Binder swaps against a Portibacter lacus N-acetyltransferase

The target is an N-acetyltransferase from Portibacter lacus, possibly one domain of it.

Target sequence: MMQEGYLFFSERLGFRLWKETDLKIYTELSSDPEVMRFFPQEFWLDERSAKLSISGFQKHYREYGFTYFAVDKLDTADFIGFIGVKTISYDAFFAPAVDIGWRLHKDFWGNGYATEGAKRTLAWFFENFDLDRIVSMTPEKNIPSENVMIKIGMNKIETFNHPLLVTEDPLSKHVLYEIKK

Starting minibinder: MEYRAYIFSEVEPPKALDSDSLKELVKMLEEALKDEEDPVAVVIKAKSGKFARVIIEEKKDVPKELKELVKKLLQ

Co-folded model of the target and the binder:
Amino acid sequence: MMQEGYLFFSERLGFRLWKETDLKIYTELSSDPEVMRFFPQEFWLDERSAKLSISGFQKHYREYGFTYFAVDKLDTADFIGFIGVKTISYDAFFAPAVDIGWRLHKDFWGNGYATEGAKRTLAWFFENFDLDRIVSMTPEKNIPSENVMIKIGMNKIETFNHPLLVTEDPLSKHVLYEIKK
Amino acid sequence: MEYRAYIFSEVEPPKALDSDSLKELVKMLEEALKDEEDPVAVVIKAKSGKFARVIIEEKKDVPKELKELVKKLLQ
């Protein structure tokens, strides 16, 4: 029996649209230095910028039918963060593209949830949308996220300097991964 | 360049603007935001790494909020 409000499931996780009650936890994880250490601090979120970010995810879903989805643990209904796909339109050699990304509250790390959820998200996307590739990227130093990309079957394509960051930023150099249908 | 600004909106990616002059950067930000109807977050980062952020809820507040943003950055 499908649980109400979820668009799809993995073994342990439910994927859903964002709710107003997610703001508190989303602000907390998006301002936590442990979670956000691979983002320049000017990109970390306070409550108001987190609300804007959620609004953007909701808008993306209305326009495309996919987004970075809010994710719950099914057994407790705890909101744990996001896993999902979004369009990329900024000036980069691999754009336009759809990316896959995730950001989970640190209390839920070490359980394989990002890998489980990202695998399910790739399957869901390829089943429901007529697009044949997804990319992912992260700072070169973000080994944990790169490991998730590897575990979900993506292949390393290139390294590059992220166009939104100055080259001197220690986080500027990114790895680019890709998976084709 | 000495300063970079980011405009975060409901639409990704954020817009990035560069200048060696805060005065010029503010003019660029005012122009970039002139038709923006939705709330935005605006960040300015100096070469030193210091940054400041403001949320602009309404278009009419752009000049006031950018002035406050510059004040925060220079404190």
């Amino acid at each position: 029996m499908m649980q109400e409000g979820y668009l799809f499931f993995s073994e342990r996780l439910g994927f859903r649209l964002w709710k107003e009650t997610d703001l508190k936890i989303y602000t907390e994880l998006s301002s936590d230095p442990e979670v956000m250490r691979f983002f320049p601090q000017e990109f970390w979120l306070d409550e108001r910028s987190a609300k804007l970010s959620i609004s953007g995810f909701q808008k993306h879903y209305r326009e495309y039918g996919f987004t970075y989805f809010a994710v719950d643990k099914l057994d407790t209904a705890d909101f744990i963060g996001f896993i999902g796909v979004k369009t990329i339109s900024y000036d980069a050699f691999f754009a336009p593209a759809v990316d896959i990304g995730w950001r989970l509250h640190k209390d839920f790390w070490g359980n394989g949830y990002a890998t489980e959820g990202a695998k399910r998200t790739l399957a869901w996307f390829f089943e429901n949308f007529d697009l044949d590739r997804i990319v992912s990227m992260t700072p070169e130093k973000n080994i944990p996220s790169e490991n998730v990309m590897i575990k979900i079957g993506m292949n390393k394509i290139e390294t590059f300097n992220h166009p939104l960051l100055v080259t001197e930023d220690p986080l500027s150099k990114h790895v680019l991964y890709e998976i084709k249908k | 360049m000495e300063y970079r600004a980011y405009i975060f909106s409901e639409v990704e990616p954020p817009k990035a603007l560069d200048s060696d002059s805060l005065k010029e950067l503010v003019k660029m930000l005012e122009e970039a935001l002139k038709d923006e109807e939705d709330p935005v977050a605006v960040v300015i980062k100096a070469k030193s790494g210091k940054f400041a952020r403001v949320i602009i809820e309404e278009k009419k507040d752009v000049p006031k909020e950018l002035k406050e943003l510059v004040k925060k950055l220079l404190q």

All structures and binding effects described here are computed predictions rather than measurements.

1. How does the binder respond to Val11→Asp + Arg53→Lys? Prediction: the mutant is superior by the score and becomes the parent, the design that later swaps build on. Loop residue Val11 only grazes target Lys59, whereas Asp forms a salt bridge with it, despite lying near target Glu63. In strand 4, Lys53 keeps arginine's hydrogen bond to the target's Trp44 backbone and trades a salt bridge with Asp46 for a hydrogen bond to Ser49. Either swap could be responsible.

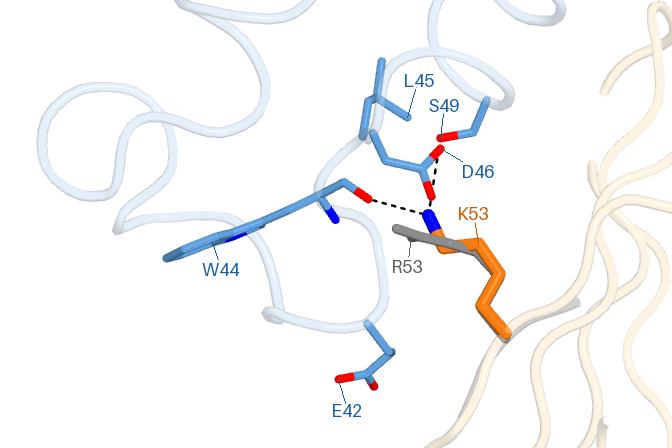
Arg53→Lys near target Trp44, Asp46 and Ser49, with the old side chain gray, the new one orange and target residues blue. The close-ups each come from a single predicted structure, whose polar contacts are dashed; only those that persist from model to model count as bonds in the text.

2. What does Glu10→Leu do in the binder's loop? Prediction: it underperforms in silico and is dropped. Leucine still lies against target Ser55, Gly56 and Lys59, but cannot make glutamate's hydrogen bond to Ser55. It probably gives up that bond without gaining useful packing in return.

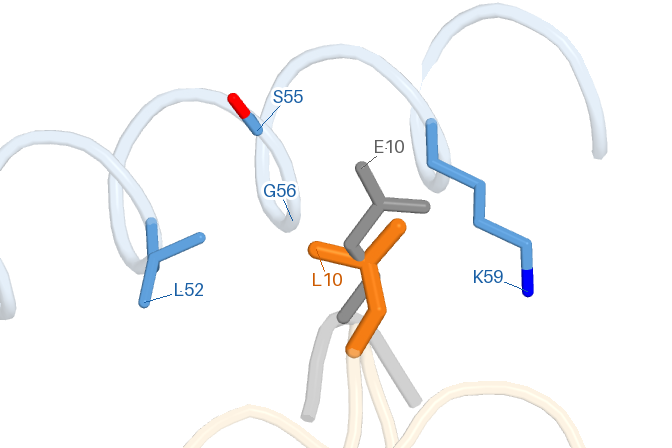
Glu10→Leu beside target Ser55, Gly56 and Lys59.

3. What follows from Arg4→Gly + Tyr6→Leu in strand 1? Prediction: a large loss, so the parent stays. Both original residues hydrogen-bond to the target's Leu164 backbone, while Arg4 rests on target Val166 and Tyr6 on Phe43. The mutant cannot be placed reliably on the target. Losing the aromatic ring or loosening the strand with glycine could explain this.

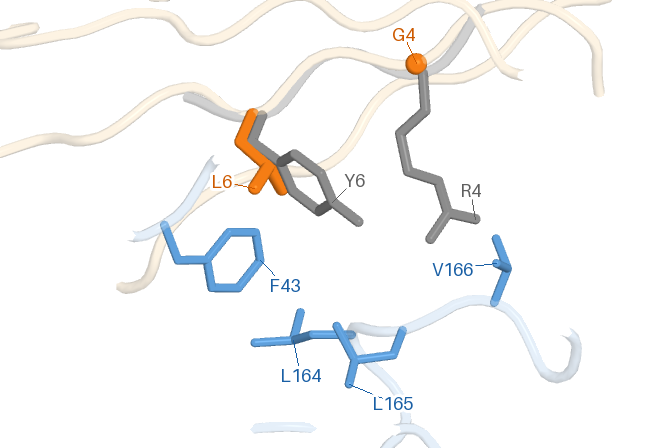
Arg4→Gly + Tyr6→Leu, overlaid on the parent's pose near target Phe43, Leu164 and Val166.

4. How does Tyr6→Trp + Glu10→Met compare? Prediction: affinity is computed to be higher, and both swaps are kept. Tryptophan preserves the hydrogen bond to the target's Leu164 backbone and extends its packing from Phe43 to Glu42 and Leu164. Met10 gives up the bond to target Ser55, as leucine does, but also reaches Leu52. The larger ring and the flexible chain may each bury more surface, though their contributions cannot be separated.

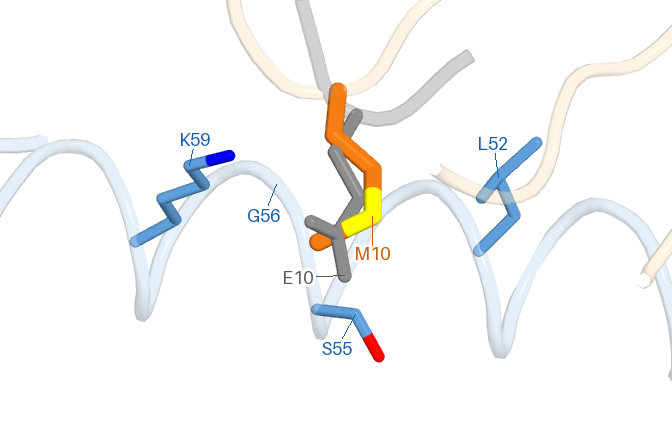
Glu10→Met among target Leu52, Ser55, Gly56 and Lys59.

5. What is the effect of Pro39→Val + Ile55→Asp? Prediction: the pair is computed to be strongly unfavorable and is discarded. In strand 4, Asp55 gains a salt bridge with target Arg48 but loses isoleucine's contact with Ser49. Loop residue 39 loses its faint touch on target Leu52. Binder Val40 and Lys45 pick up contacts, but Met10 leaves target Ser55, Gly56 and Lys59. The new charge pairs apparently cannot offset the disturbed packing.

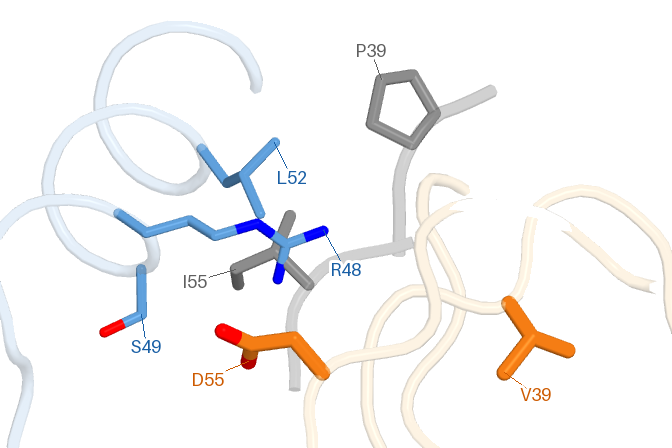
Pro39→Val + Ile55→Asp near target Arg48, Ser49 and Leu52.

6. How does Phe51→Lys fare in strand 4? Prediction: it is far inferior by the score and is set aside. The phenyl ring lies against target Gln41 and Glu42, and with lysine no dependable binding pose emerges. Although a positive charge might seem to suit Glu42, this site probably needs a broad nonpolar face, which may also support the binder's fold.

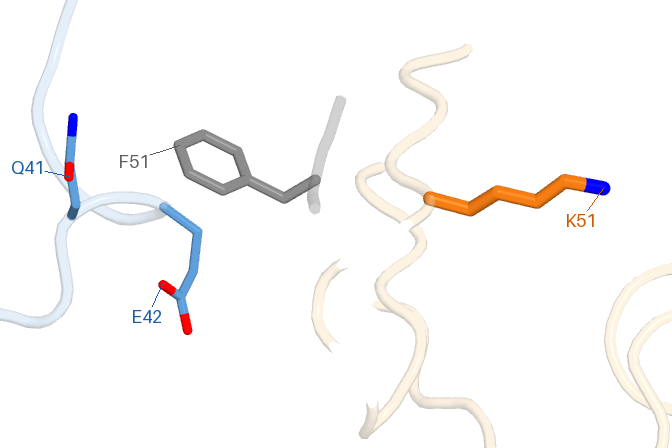
Phe51→Lys, overlaid on the parent's pose beside target Gln41 and Glu42.

7. What happens with Met10→Ala + Glu57→Trp, both in loops? Prediction: affinity is expected to be lower, and neither swap is kept. Alanine only skims target Leu52, Ser55 and Gly56, and lacks methionine's reach to Lys59. Trp57 exchanges a salt bridge with target Arg48 for glancing contact with Arg48 and Lys51. Either loss could matter.

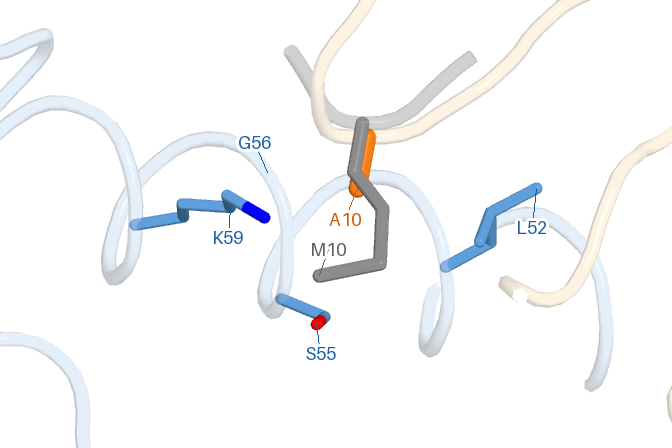
Met10→Ala beside target Leu52, Ser55, Gly56 and Lys59.

8. What does Pro14→Tyr do in strand 2? Prediction: a large gain, making this mutant the parent. Proline contacts target Leu164, whereas tyrosine lies against Ser89. Binder Met10 also moves, leaving target Leu52, Ser55 and Lys59 for Phe57, His60 and a backbone hydrogen bond with Ser53. The benefit may come as much from reseating the neighboring loop, once the rigid proline is gone, as from the new ring.

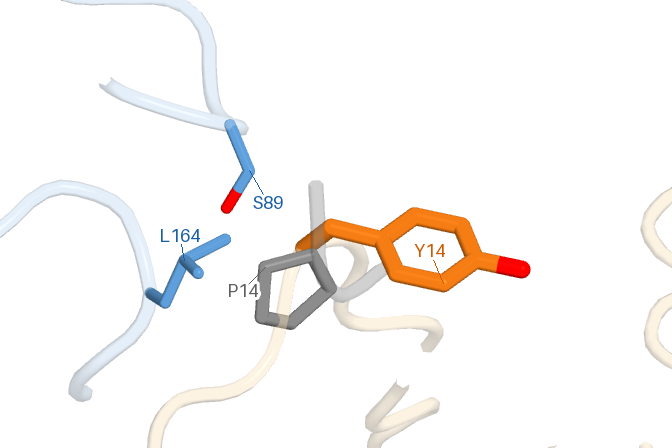
Pro14→Tyr with target Ser89 and Leu164.

9. How does Glu12→Lys + Lys45→Leu turn out? Prediction: it underperforms badly in silico, and the parent stands. Loop residue Glu12 pairs with target Lys86 and rests on Tyr90, while Lys45 in strand 3 pairs with target Glu42. The swaps remove both salt bridges, and the model finds no convincing pose. Repulsion between Lys12 and target Lys86 is one possible cause, and the missing partner for Glu42 is another.

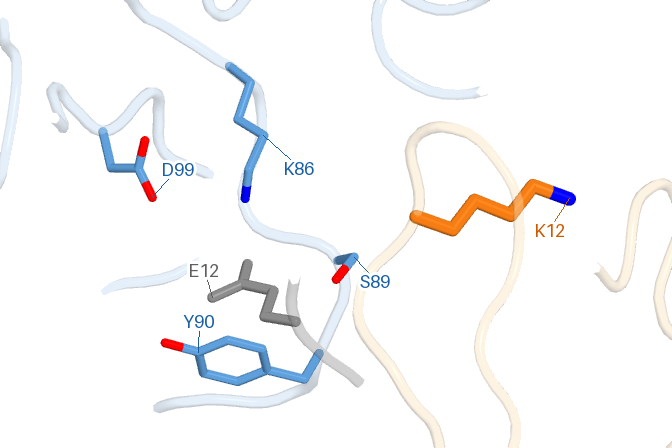
Glu12→Lys, overlaid on the parent's pose near target Lys86, Tyr90 and Asp99.

10. What if Asp11→Val restores the starting residue? Prediction: the mutant is about level by the score, so Asp11 stays. In the current parent, aspartate sits against target Phe57 and Tyr68 and forms a salt bridge with Lys86. Valine loses the bridge but adds target Phe82 to those aromatic contacts, so nonpolar packing plausibly compensates.

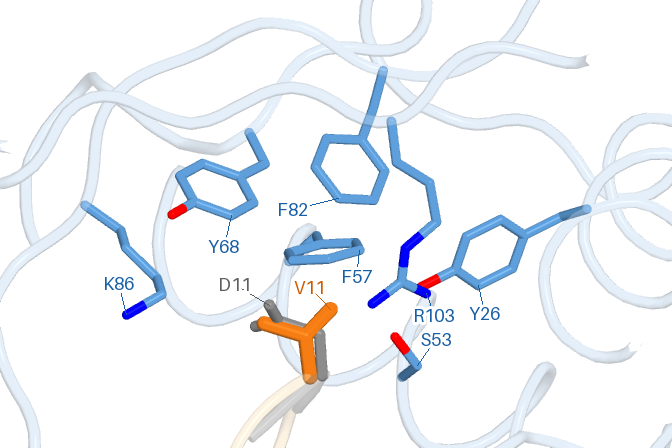
Asp11→Val among target Phe57, Tyr68, Phe82 and Lys86.

11. What comes of Glu12→Ala? Prediction: computed affinity is essentially unchanged, and the swap is not adopted. Alanine gives up target Lys86 and Tyr90 and makes no lasting contact, while binder Met10 loses its backbone bond to target Ser53. Relief of glutamate's repulsion with target Asp99 may balance these losses. Losing Glu12's salt bridge therefore seems insufficient to explain mutant 9.

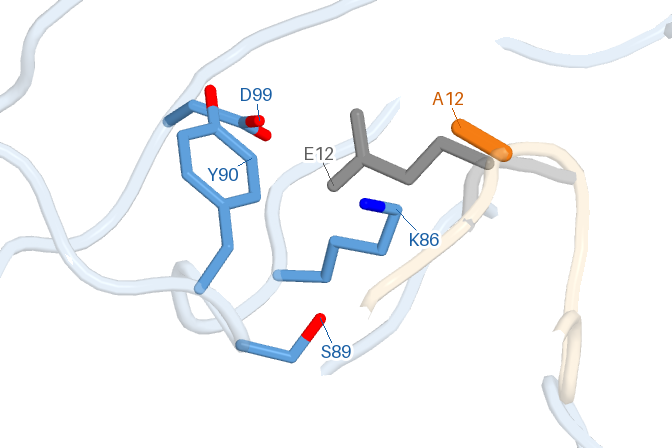
Glu12→Ala near target Lys86, Tyr90 and Asp99.

12. How does Val43→Ser + Ile55→Lys perform? Prediction: a large loss, and the pair is dropped. Position 43, in strand 3, only brushes target Glu42 either way. Lys55 still touches target Arg48 and Leu52 but loses Ser49, and binder Lys53 shifts a hydrogen bond from target Ser49 to the Glu42 backbone. A positive charge beside Arg48 may be costly, or serine may weaken the binder's sheet.

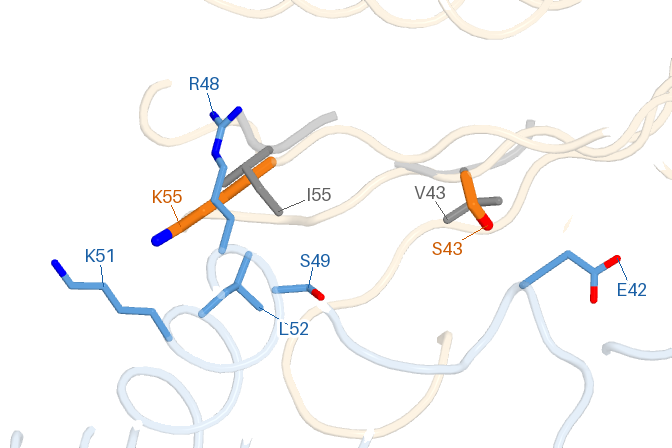
Val43→Ser + Ile55→Lys near target Glu42, Arg48, Ser49 and Leu52.

13. What does Arg4→Ile + Glu12→Leu bring? Prediction: neither gain nor loss, so the parent is retained. Ile4 loses the bond to the target's Leu164 backbone and only grazes Val166. Leu12 leaves target Lys86 and Tyr90 for Phe39. The backbone bond to target Ser53 passes from binder Met10 to Asp11, and Tyr14 leaves target Ser89. This tolerance suggests that neither Arg4 nor the Ser89 contact is essential.

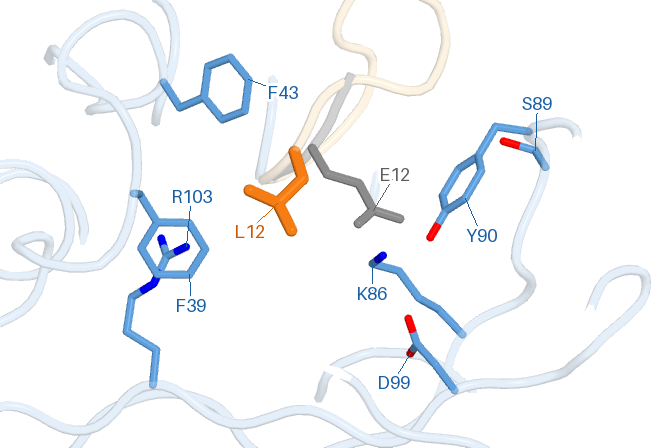
Glu12→Leu near target Phe39, Lys86 and Tyr90.

14. How do the strand swaps Val40→Leu + Ile55→Val compare? Prediction: the mutant roughly matches the parent in silico and is not kept. Position 40 stays at the fringe of target Leu52. Val55 loses Leu52 but still rests on target Arg48 and Ser49, adding a backbone hydrogen bond to Arg48. A branched nonpolar side chain seems sufficient here.

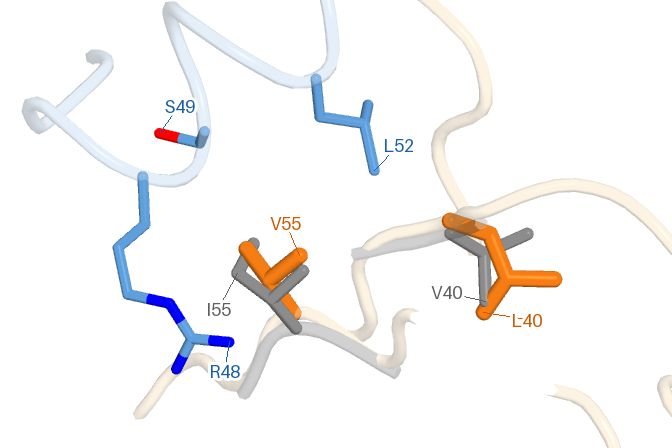
Val40→Leu + Ile55→Val near target Arg48, Ser49 and Leu52.

15. What is the result of Asp11→Ala + Glu12→Ile? Prediction: the pair is computed to be unfavorable and is discarded. Ala11 leaves target Phe57 and Tyr68 for Leu45 and Ser53, while Ile12 merely rests against target Lys86. Target Leu52 gains binder Pro39 but loses Ile55. Each salt bridge to Lys86 appears dispensable alone, so the cost may lie in losing both, or in losing the aromatic contacts.

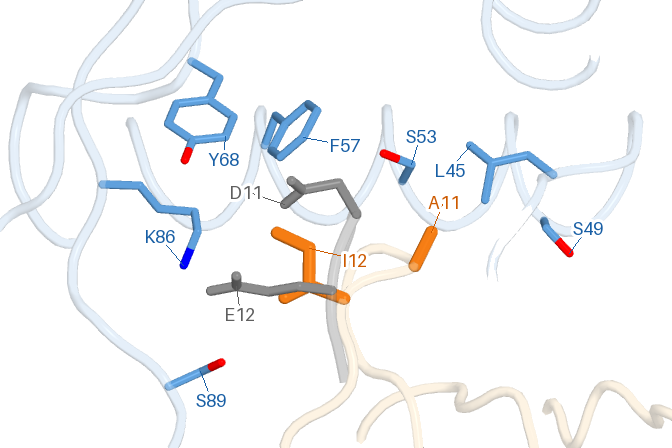
Asp11→Ala + Glu12→Ile near target Leu45, Ser53, Phe57, Tyr68 and Lys86.

The best design overall is mutant 8, carrying Tyr6→Trp + Glu10→Met + Val11→Asp + Pro14→Tyr + Arg53→Lys. It is far superior to the start by the score, and its interface is predicted with confidence.

Final sequence: MEYRAWIFSMDEPYKALDSDSLKELVKMLEEALKDEEDPVAVVIKAKSGKFAKVIIEEKKDVPKELKELVKKLLQ

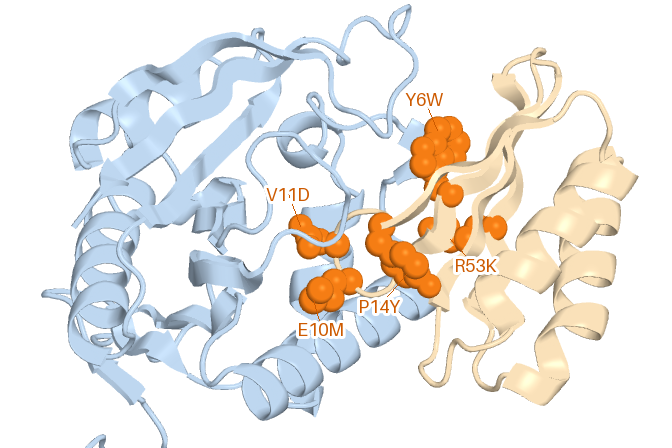
The final complex, with the target pale blue, the binder pale orange and side chains that differ from the start as orange spheres.

The predictions favor aromatic binder residues around target Gln41, Glu42 and Phe43: phenylalanine at 51, and tryptophan at 6, which also bonds to the target's Leu164 backbone. They favor tyrosine over proline at 14, and a loop with methionine at 10 and aspartate or valine at 11 against target Phe57. Position 55 suits isoleucine or valine beside target Arg48 and Ser49. Lysines at 45 and 53 supply polar contacts to target Glu42, Trp44 and Ser49, though neither is tested alone. Positions 4 and 12 tolerate some nonpolar replacements.

The clearest things to avoid are lysine at 51 and, less severely, leucine at 10. On the evidence of paired swaps, the predictions also discourage a charge at 55, shrinking positions 4 and 6 together, combining lysine at 12 with leucine at 45, and removing both acidic partners of target Lys86.